How does a small protein hold on to a surface where oily and charged groups sit side by side? Methionine, leucine and valine offer carbon to bury, while the lysines and glutamate around them need water or a polar partner. That is the problem posed by this site on a DUF4440 domain-containing protein from Sphingobacteriales. All structures and binding effects described here are computed, and none has been measured.

The target sequence: MKKLLILLFVAFSFTEARSAQFTSGDEDQLSSLIDSFSVAIVKKDKAWMLSHLSDACKMYEPTGNTLNRAGIIMTFTEGVYNISKSDAVNRTFKIDGADADASADFNVEGIGKVNGGEMDITGSYRFNLKFKKSDIGWQISEIVINQS

The starting design, a 94-residue minibinder: SDYLEAPLNDKIEVLVALDDDQNNVLTKVEDLDDDDDYEFYMKNLDDVEKIEKGNITIYIFVVEFKGIDIEVTIKVIKDGDDVIVYVYVDDLDD

Folding the sequences together gives this model.
């Protein structure tokens, strides 16, 4: 019994890049992705972005700007946004097979640096997310950000 | 989708995030010797100079870094289903 359990955890550590403690439902997986997205924008985690943003991912900002995957990664990891704190709350989910919609309020502390200026971006922002499930798992395919 | 890179000189580099289906271009101008010394520009593609000739679209705009006006030229070439993007930068005072 102990030998089999040890072997299972070793196999998971080689084949699972995320966590050995999976939740079994799609809603729990998407909720965990929102949590790790909130962590990734604070940590400026480029590797997370490369793994969890789909190739065709688009972000729509409150200013009306549209950004492709490269622009999203530049925004969160290269210093357009310098976020020191992020907490995602008030989540909703609508899951339809391999497609999902989610909403959450991101409570953010940080500074934006663009077009020759610095501004305090601290506030609450409504993220409306679209997800697509592929062979490698759920990925974000659209981010719509509005000020709450 | 990786950033496109164009060095201006041995001290200054320009990074561009663009594809053919977005309405904005995000541009980083940075000091190669200091990771904390940079500027970002977000420009609407409807607000920049645009030249179209056949399968080629050219966008031209200016950004500023440390008192230097830098002309950014982005050439987008559509070849069937393929899109090829080039970035060129030039110091306007030279």
């Amino acid at each position: 019994m102990k030998k089999l359990l040890i072997l299972l955890f070793v196999a998971f550590s080689f084949t699972e890049a995320r966590s050995a403690q999976f939740t079994s439902g799609d809603e729990d997986q998407l909720s965990s992705l929102i949590d790790s997205f909130s962590v990734a924008i604070v940590k400026k985690d480029k590797a997370w972005m490369l793994s969890h943003l789909s190739d065709a991912c688009k972000m729509y900002e409150p200013t009306g700007n549209t950004l492709n995957r490269a622009g999203i990664i530049m925004t969160f990891t290269e210093g357009v946004y310098n976020i020191s704190k992020s907490d995602a709350v008030n989540r909703t989910f609508k899951i339809d097979g391999a497609d999902a919609d989610a909403s959450a309020d991101f409570n953010v502390e940080g500074i934006g640096k663009v077009n020759g200026g610095e501004m305090d971006i601290t506030g609450s922002y409504r993220f409306n997310l679209k997800f697509k499930k592929s062979d490698i798992g759920w990925q974000i395919s659209e981010i719509v950000i509005n000020q709450s | 989708s990786d950033y496109l890179e164009a060095p201006l000189n041995d001290k200054i580099e320009v990074l561009v995030a663009l594809d053919d289906d977005q309405n904005n271009v995000l541009t980083k101008v940075e000091d190669l010797d200091d990771d904390d010394d940079y500027e970002f520009y977000m420009k609407n593609l409807d607000d920049v100079e645009k030249i179209e000739k056949g399968n080629i679209t050219i966008y031209i705009f200016v950004v500023e870094f440390k008192g230097i006006d830098i002309e950014v030229t982005i050439k987008v070439i559509k070849d069937g289903d393929d899109v090829i993007v080039y970035v060129y930068v030039d110091d306007l005072d030279d």

Each round makes one replacement in the parent sequence, the best design so far, and is judged against it.

What does A17L do on the binder's second strand? The alanine rests against A70 and M74 of a target helix.

Result: Predicted affinity falls, and the model cannot place the binder reliably. Leucine adds three carbons where a methyl group already reaches the helix, so crowding is a plausible cause.

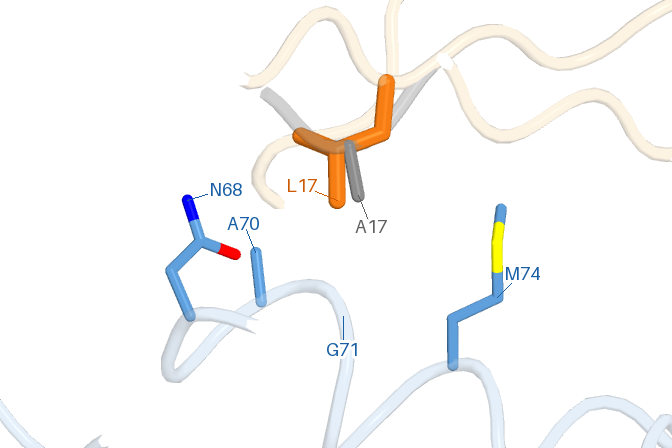
A17L near target N68, A70, G71 and M74, with the old side chain gray, the new one orange and target residues blue. Only one of the repeated predictions is pictured each time, with dashes for its possible hydrogen bonds; the text follows the consensus of the predictions, so the two can differ.

How does F40S fare on the fourth strand? The binder's phenylalanine touches target M74, E78, G79, V80 and V114, and its backbone hydrogen-bonds to the backbone of target N115.

Result: The variant scores below the parent sequence, with no dependable binding geometry. Serine is small and polar, and probably leaves this largely hydrophobic patch poorly covered.

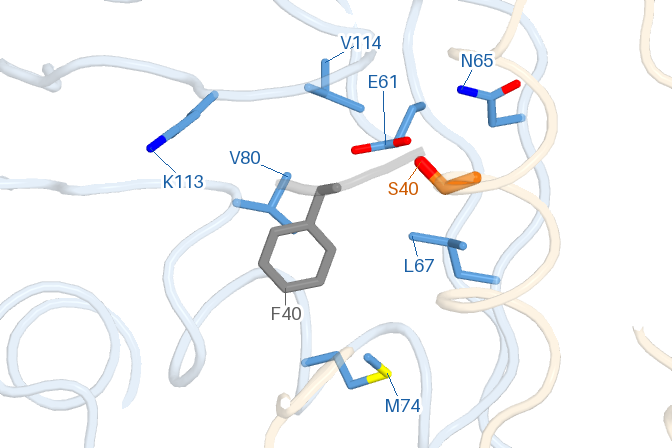
F40S, laid onto the earlier design's pose, with target residues including M74, V80 and V114.

What about Y3D, in the binder's opening loop? The tyrosine lies against target A70, M74 and E78 and hydrogen-bonds to the M74 backbone.

Result: This replacement is predicted to be deleterious, and the docking becomes uncertain. Aspartate gives up the broad ring and brings a negative charge toward target E78, either of which could explain the loss.

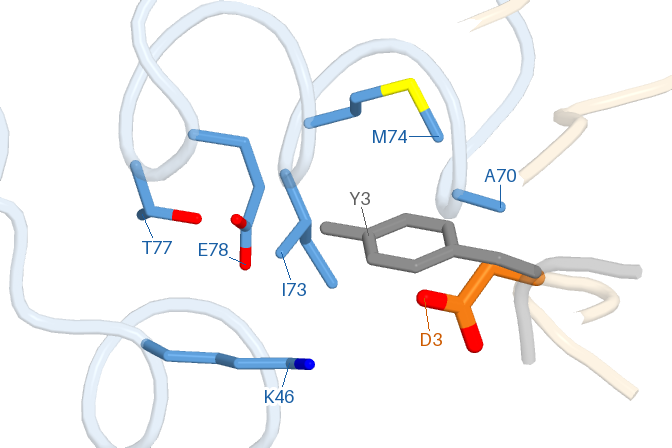
Y3D with target residues including A70, M74 and E78.

What happens with L26E on the third strand? The binder's leucine makes nonpolar contact with target M74 and V80.

Result: Predicted affinity drops, and no clear arrangement of the two chains emerges. A carboxylate pays heavily for leaving water, and methionine and valine side chains offer it no hydrogen bonds worth that price, which is the likely trouble.

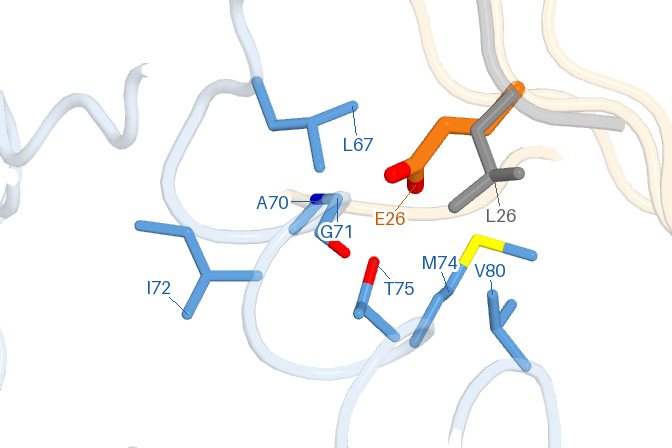
L26E, laid onto the earlier design's pose, with target residues including L67, M74 and V80.

Does one extra methylene matter in D21E? This aspartate, in a binder loop, forms a salt bridge with target K58.

Result: Predicted affinity rises, and D21E enters the parent sequence. Glutamate keeps the salt bridge, and its longer reach may let the binder settle more comfortably. Other contacts do shift. Binder Y3 exchanges contact with A70 for I73, and its hydrogen bond to the M74 backbone for one to E78. Binder L15 gains contact with E78, while binder N24 loses a hydrogen bond to N65.

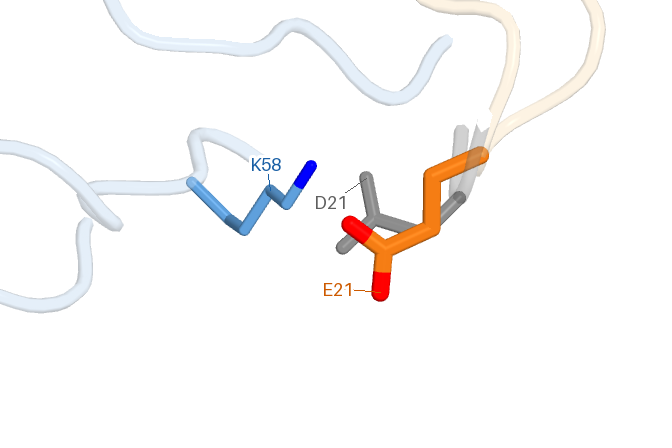
D21E beside target K58.

What does F40Y do? It adds a hydroxyl to the binder ring that sits among target M74, E78, G79, V80 and V114.

Result: The variant scores far below the parent sequence and cannot be docked with confidence. The hydroxyl may lack both room and a hydrogen-bonding partner. Together with the serine result, this suggests a site that dislikes polar groups.

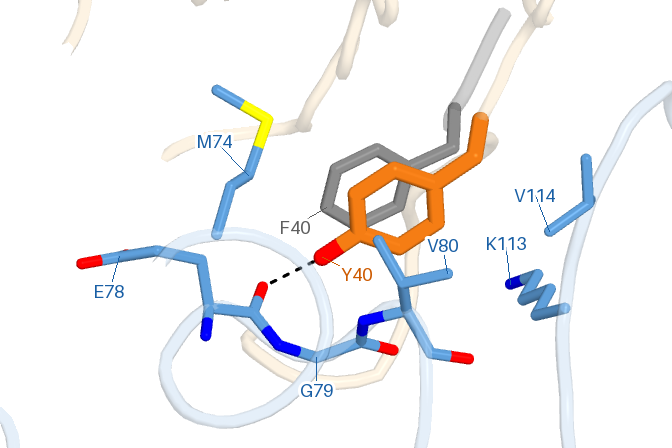
F40Y with target M74, E78, G79, V80, K113 and V114.

How does K28R compare? The lysine, on the binder's third strand, engages target E78 in three ways: it lies against the residue, forms a salt bridge with it and hydrogen-bonds to its backbone.

Result: Predicted affinity falls sharply, and the complex is no longer well defined. Positive charge alone is evidently insufficient. Arginine's wide, flat guanidinium may not fit where lysine's compact tip reaches both side chain and backbone.

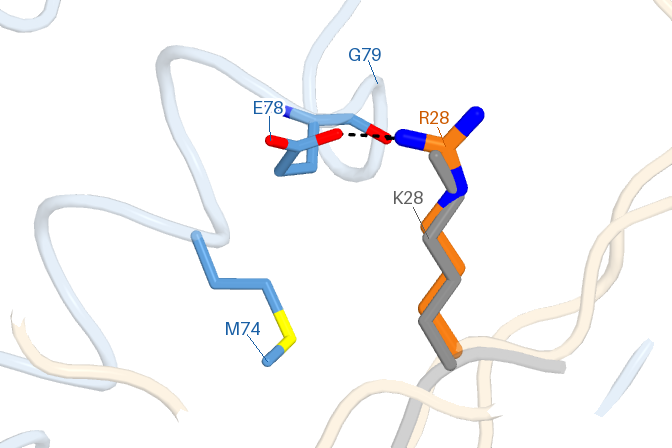
K28R with target M74, E78 and G79.

And K28Y? Here an aromatic ring takes the place of the same binder lysine, the partner of target E78.

Result: The change is predicted to be strongly deleterious, again leaving the binder's position unresolved. Tyrosine cannot form the salt bridge, and its rigid ring is probably a poor match for the space occupied by a flexible chain.

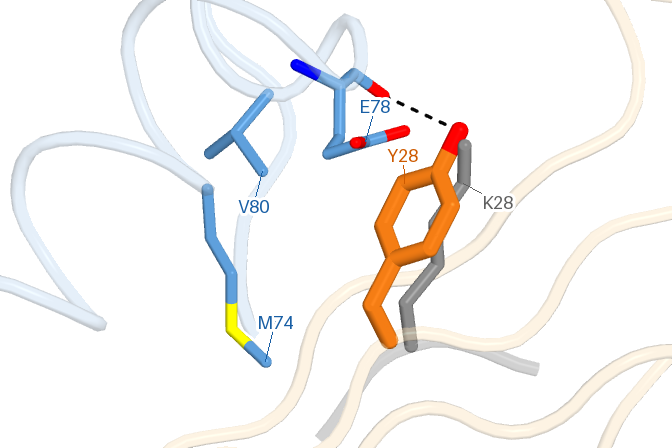
K28Y with target M74, E78 and V80.

What follows from E21K? It reverses the charge of the binder glutamate paired with target K58.

Result: Predicted affinity falls a long way, and the model offers no trustworthy complex. Two lysines would be expected to repel each other. Since aspartate and glutamate both form the bridge, negative charge looks like the main requirement here.

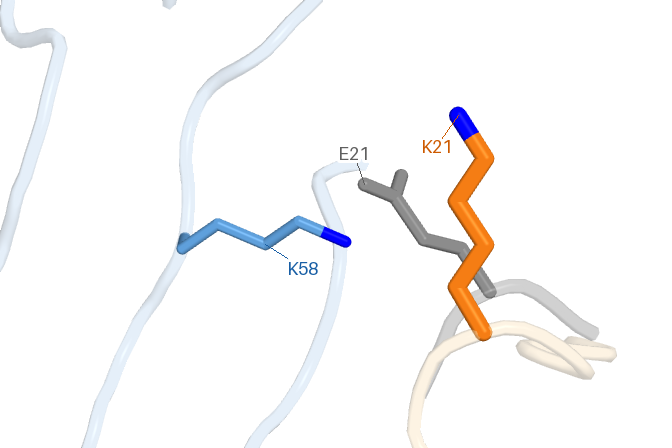
E21K beside target K58.

What does D20V change? This aspartate is in the same binder loop as E21 but makes no consistent contact with the target.

Result: The variant scores above the parent sequence, so D20V is carried forward with D21E. Valine makes no lasting contact either, and the contacts do not explain the gain. An effect on the loop's shape or its concentrated negative charge is possible.

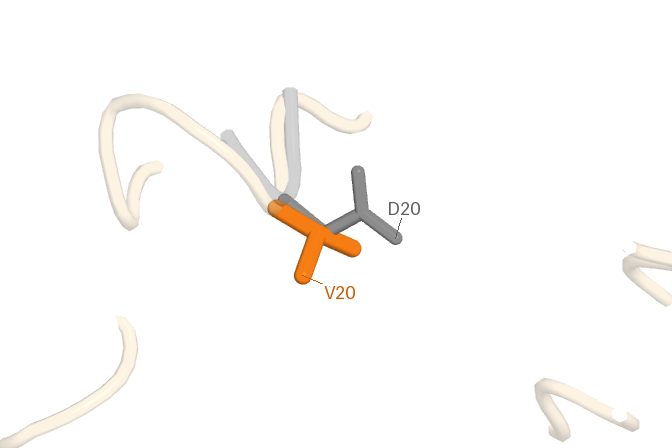
D20V, with no target residue close enough to be drawn.

How does L15M fare on the second strand? The binder's leucine has rested against target E78 since round 5.

Result: Predicted affinity declines steeply, and the binding geometry becomes unreliable. Both side chains are hydrophobic and similar in size, so shape may be the issue. Branched leucine could support the contact, or the binder's own sheet, in a way that flexible methionine cannot.

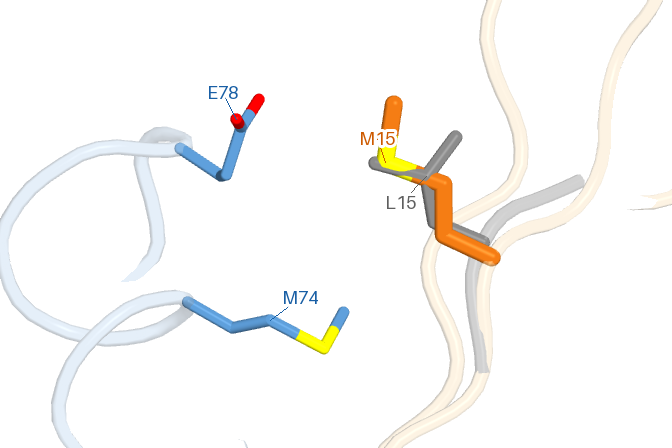
L15M with target M74 and E78.

What about N24T? This asparagine, on the binder's third strand, hydrogen-bonds to the backbone of T66 in a target strand.

Result: The replacement is predicted to be deleterious. Threonine only grazes T66, and the hydrogen bond is gone. Its hydroxyl sits closer to the main chain than asparagine's amide does, so it probably cannot span the gap.

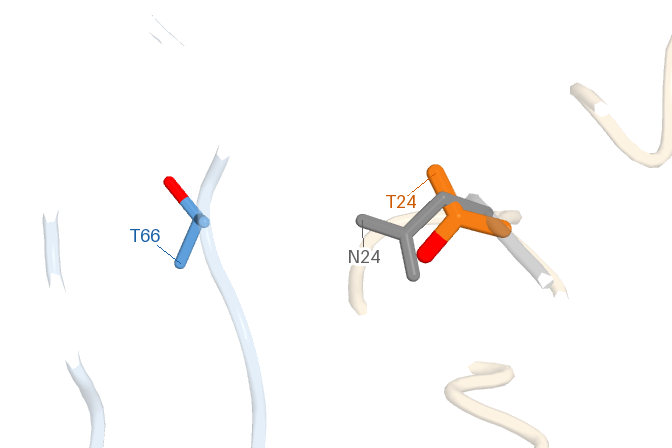
N24T beside target T66.

What happens with F40V? A short, branched side chain replaces the binder ring that touches target M74, E78, G79, V80 and V114.

Result: Predicted affinity rises substantially, and F40V joins the parent sequence. Valine keeps the contacts with V80 and V114 and the backbone hydrogen bond to N115, while giving up M74, E78 and G79. Elsewhere, binder D2 gains contact with target L50.

Touching more residues is therefore not always better. One reading fits all the variants here: serine is too small and polar, phenylalanine somewhat bulky, and tyrosine bulkier still with a polar tip. Valine supplies compact hydrophobic surface and also suits a strand.

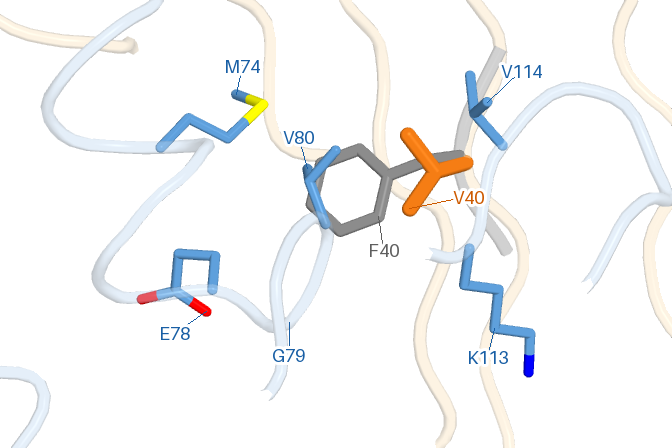
F40V with target M74, E78, G79, V80, K113 and V114.

Does E30D make a difference? This glutamate, on the binder's third strand, sits near another negative charge, target E78.

Result: The replacement is predicted to be neutral and is not kept. Aspartate remains close to E78, so any repulsion presumably persists. Binder M42 picks up contact with target N65, without an evident benefit.

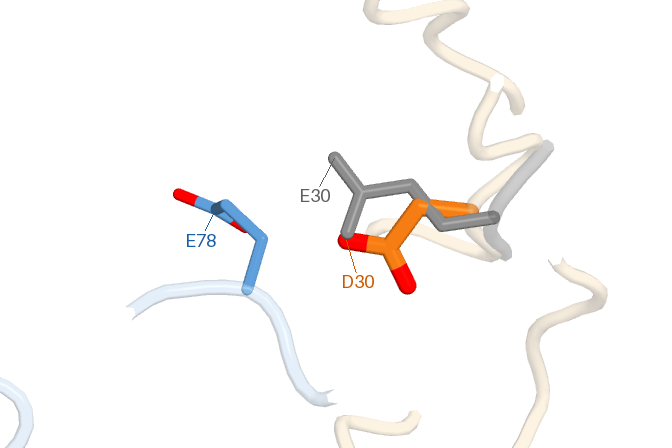
E30D beside target E78.

How does D2M compare? Near the binder's N-terminus, the aspartate forms a salt bridge with target K46 and touches L50.

Result: Predicted affinity is about unchanged, and the parent sequence retains D2. Methionine leaves both partners and leans on target I73 instead. The new hydrophobic contact may offset the lost ones, or this end of the chain may simply contribute little.

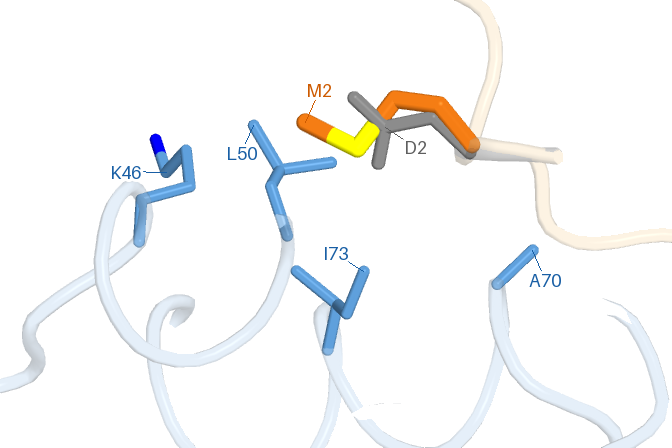
D2M with target K46, L50, A70 and I73.

What does K28Q do? It puts a neutral amide in place of the binder lysine that contacts both the side chain and backbone of target E78.

Result: The variant scores well below the parent sequence, and the binder moves to a different pose. Glutamine merely brushes L5, near the target's N-terminus. Binder S1 loses its hydrogen bond to R69, D19 its hydrogen bond to N68, and D2 its contact with L50. Taken with arginine and tyrosine, this suggests that position 28 depends on both lysine's charge and its shape.

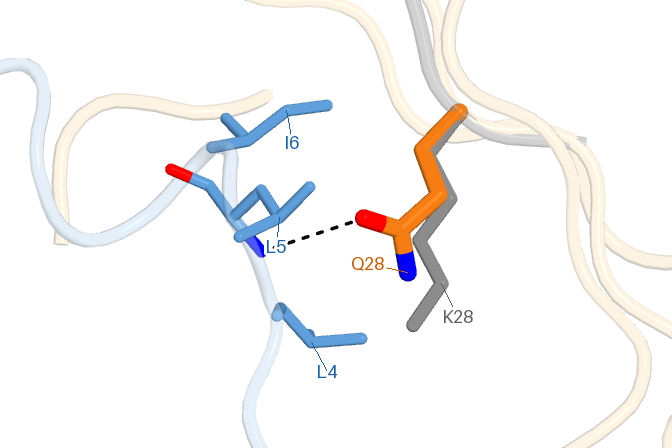
K28Q with target L4, L5 and I6, the old binder laid onto the new pose.

What about E39G, on the fourth strand? The binder's glutamate makes only glancing contact with target K113 and G116.

Result: Predicted affinity falls markedly. Glycine has no persistent target contact, and binder D2 loses touch with L50. Such light contacts hardly account for so large a loss. More likely, glycine's flexibility weakens the strand between binder Y38 and V40, both of which hydrogen-bond to the target through their backbones.

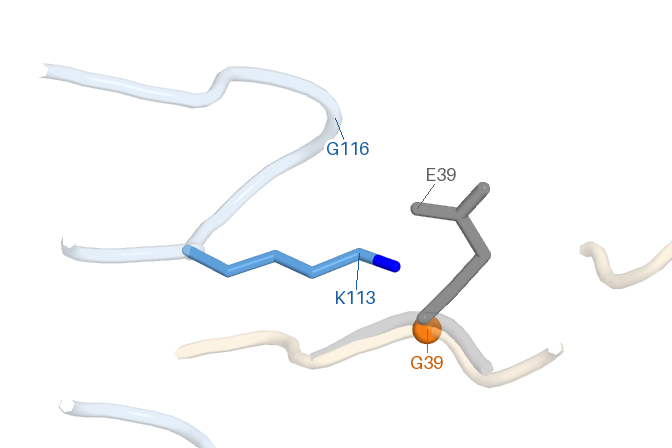
E39G with target K113 and G116.

How does Y41H fare, two positions along? The binder's tyrosine just skims target V114 and N115.

Result: The variant scores about level with the parent sequence and is not adopted. Histidine keeps only a faint contact with N115. Neither ring appears to do much at the interface.

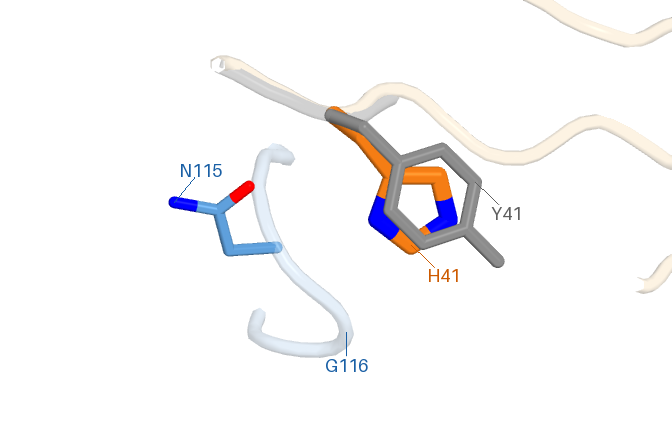
Y41H with target N115 and G116.

The best design overall comes from round 13 and carries D21E, D20V and F40V. It scores far above the starting design, and its interface is predicted with confidence.

Its sequence: SDYLEAPLNDKIEVLVALDVEQNNVLTKVEDLDDDDDYEVYMKNLDDVEKIEKGNITIYIFVVEFKGIDIEVTIKVIKDGDDVIVYVYVDDLDD

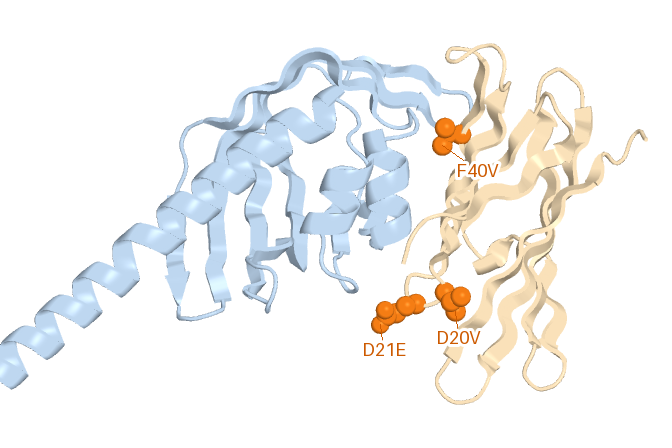
The whole final complex, with the target pale blue, the binder pale orange and the side chains that differ from the start as orange spheres.

So what does this target want from a binder? The predictions favor closely fitted hydrophobic side chains over the nonpolar patch: valine at binder position 40 against target V80 and V114, leucine at 26 against M74, and a small alanine at 17 against A70. They also favor leucine at 15 against E78 and tyrosine at 3 across K46, I73, M74 and E78.

Around that patch, the preferred polar groups are lysine at 28 for target E78, an acid at 21 for K58, with glutamate ahead of aspartate, and asparagine at 24 for the T66 backbone. Binder Y38, V40 and M42 hydrogen-bond through their backbones to target K113 and N115, so that strand is worth keeping well ordered. Valine is favored over aspartate at 20 for reasons the contacts leave open, while positions 2, 30 and 41 tolerate the replacements tried.

The predictions argue against extra bulk at 17, polar groups at 26 or 40, an acid at 3, positive charge at 21 and glycine at 39. Even conservative replacements, such as arginine at 28 or methionine at 15, carry a large predicted cost, so the shape of a side chain deserves as much attention here as its chemical class.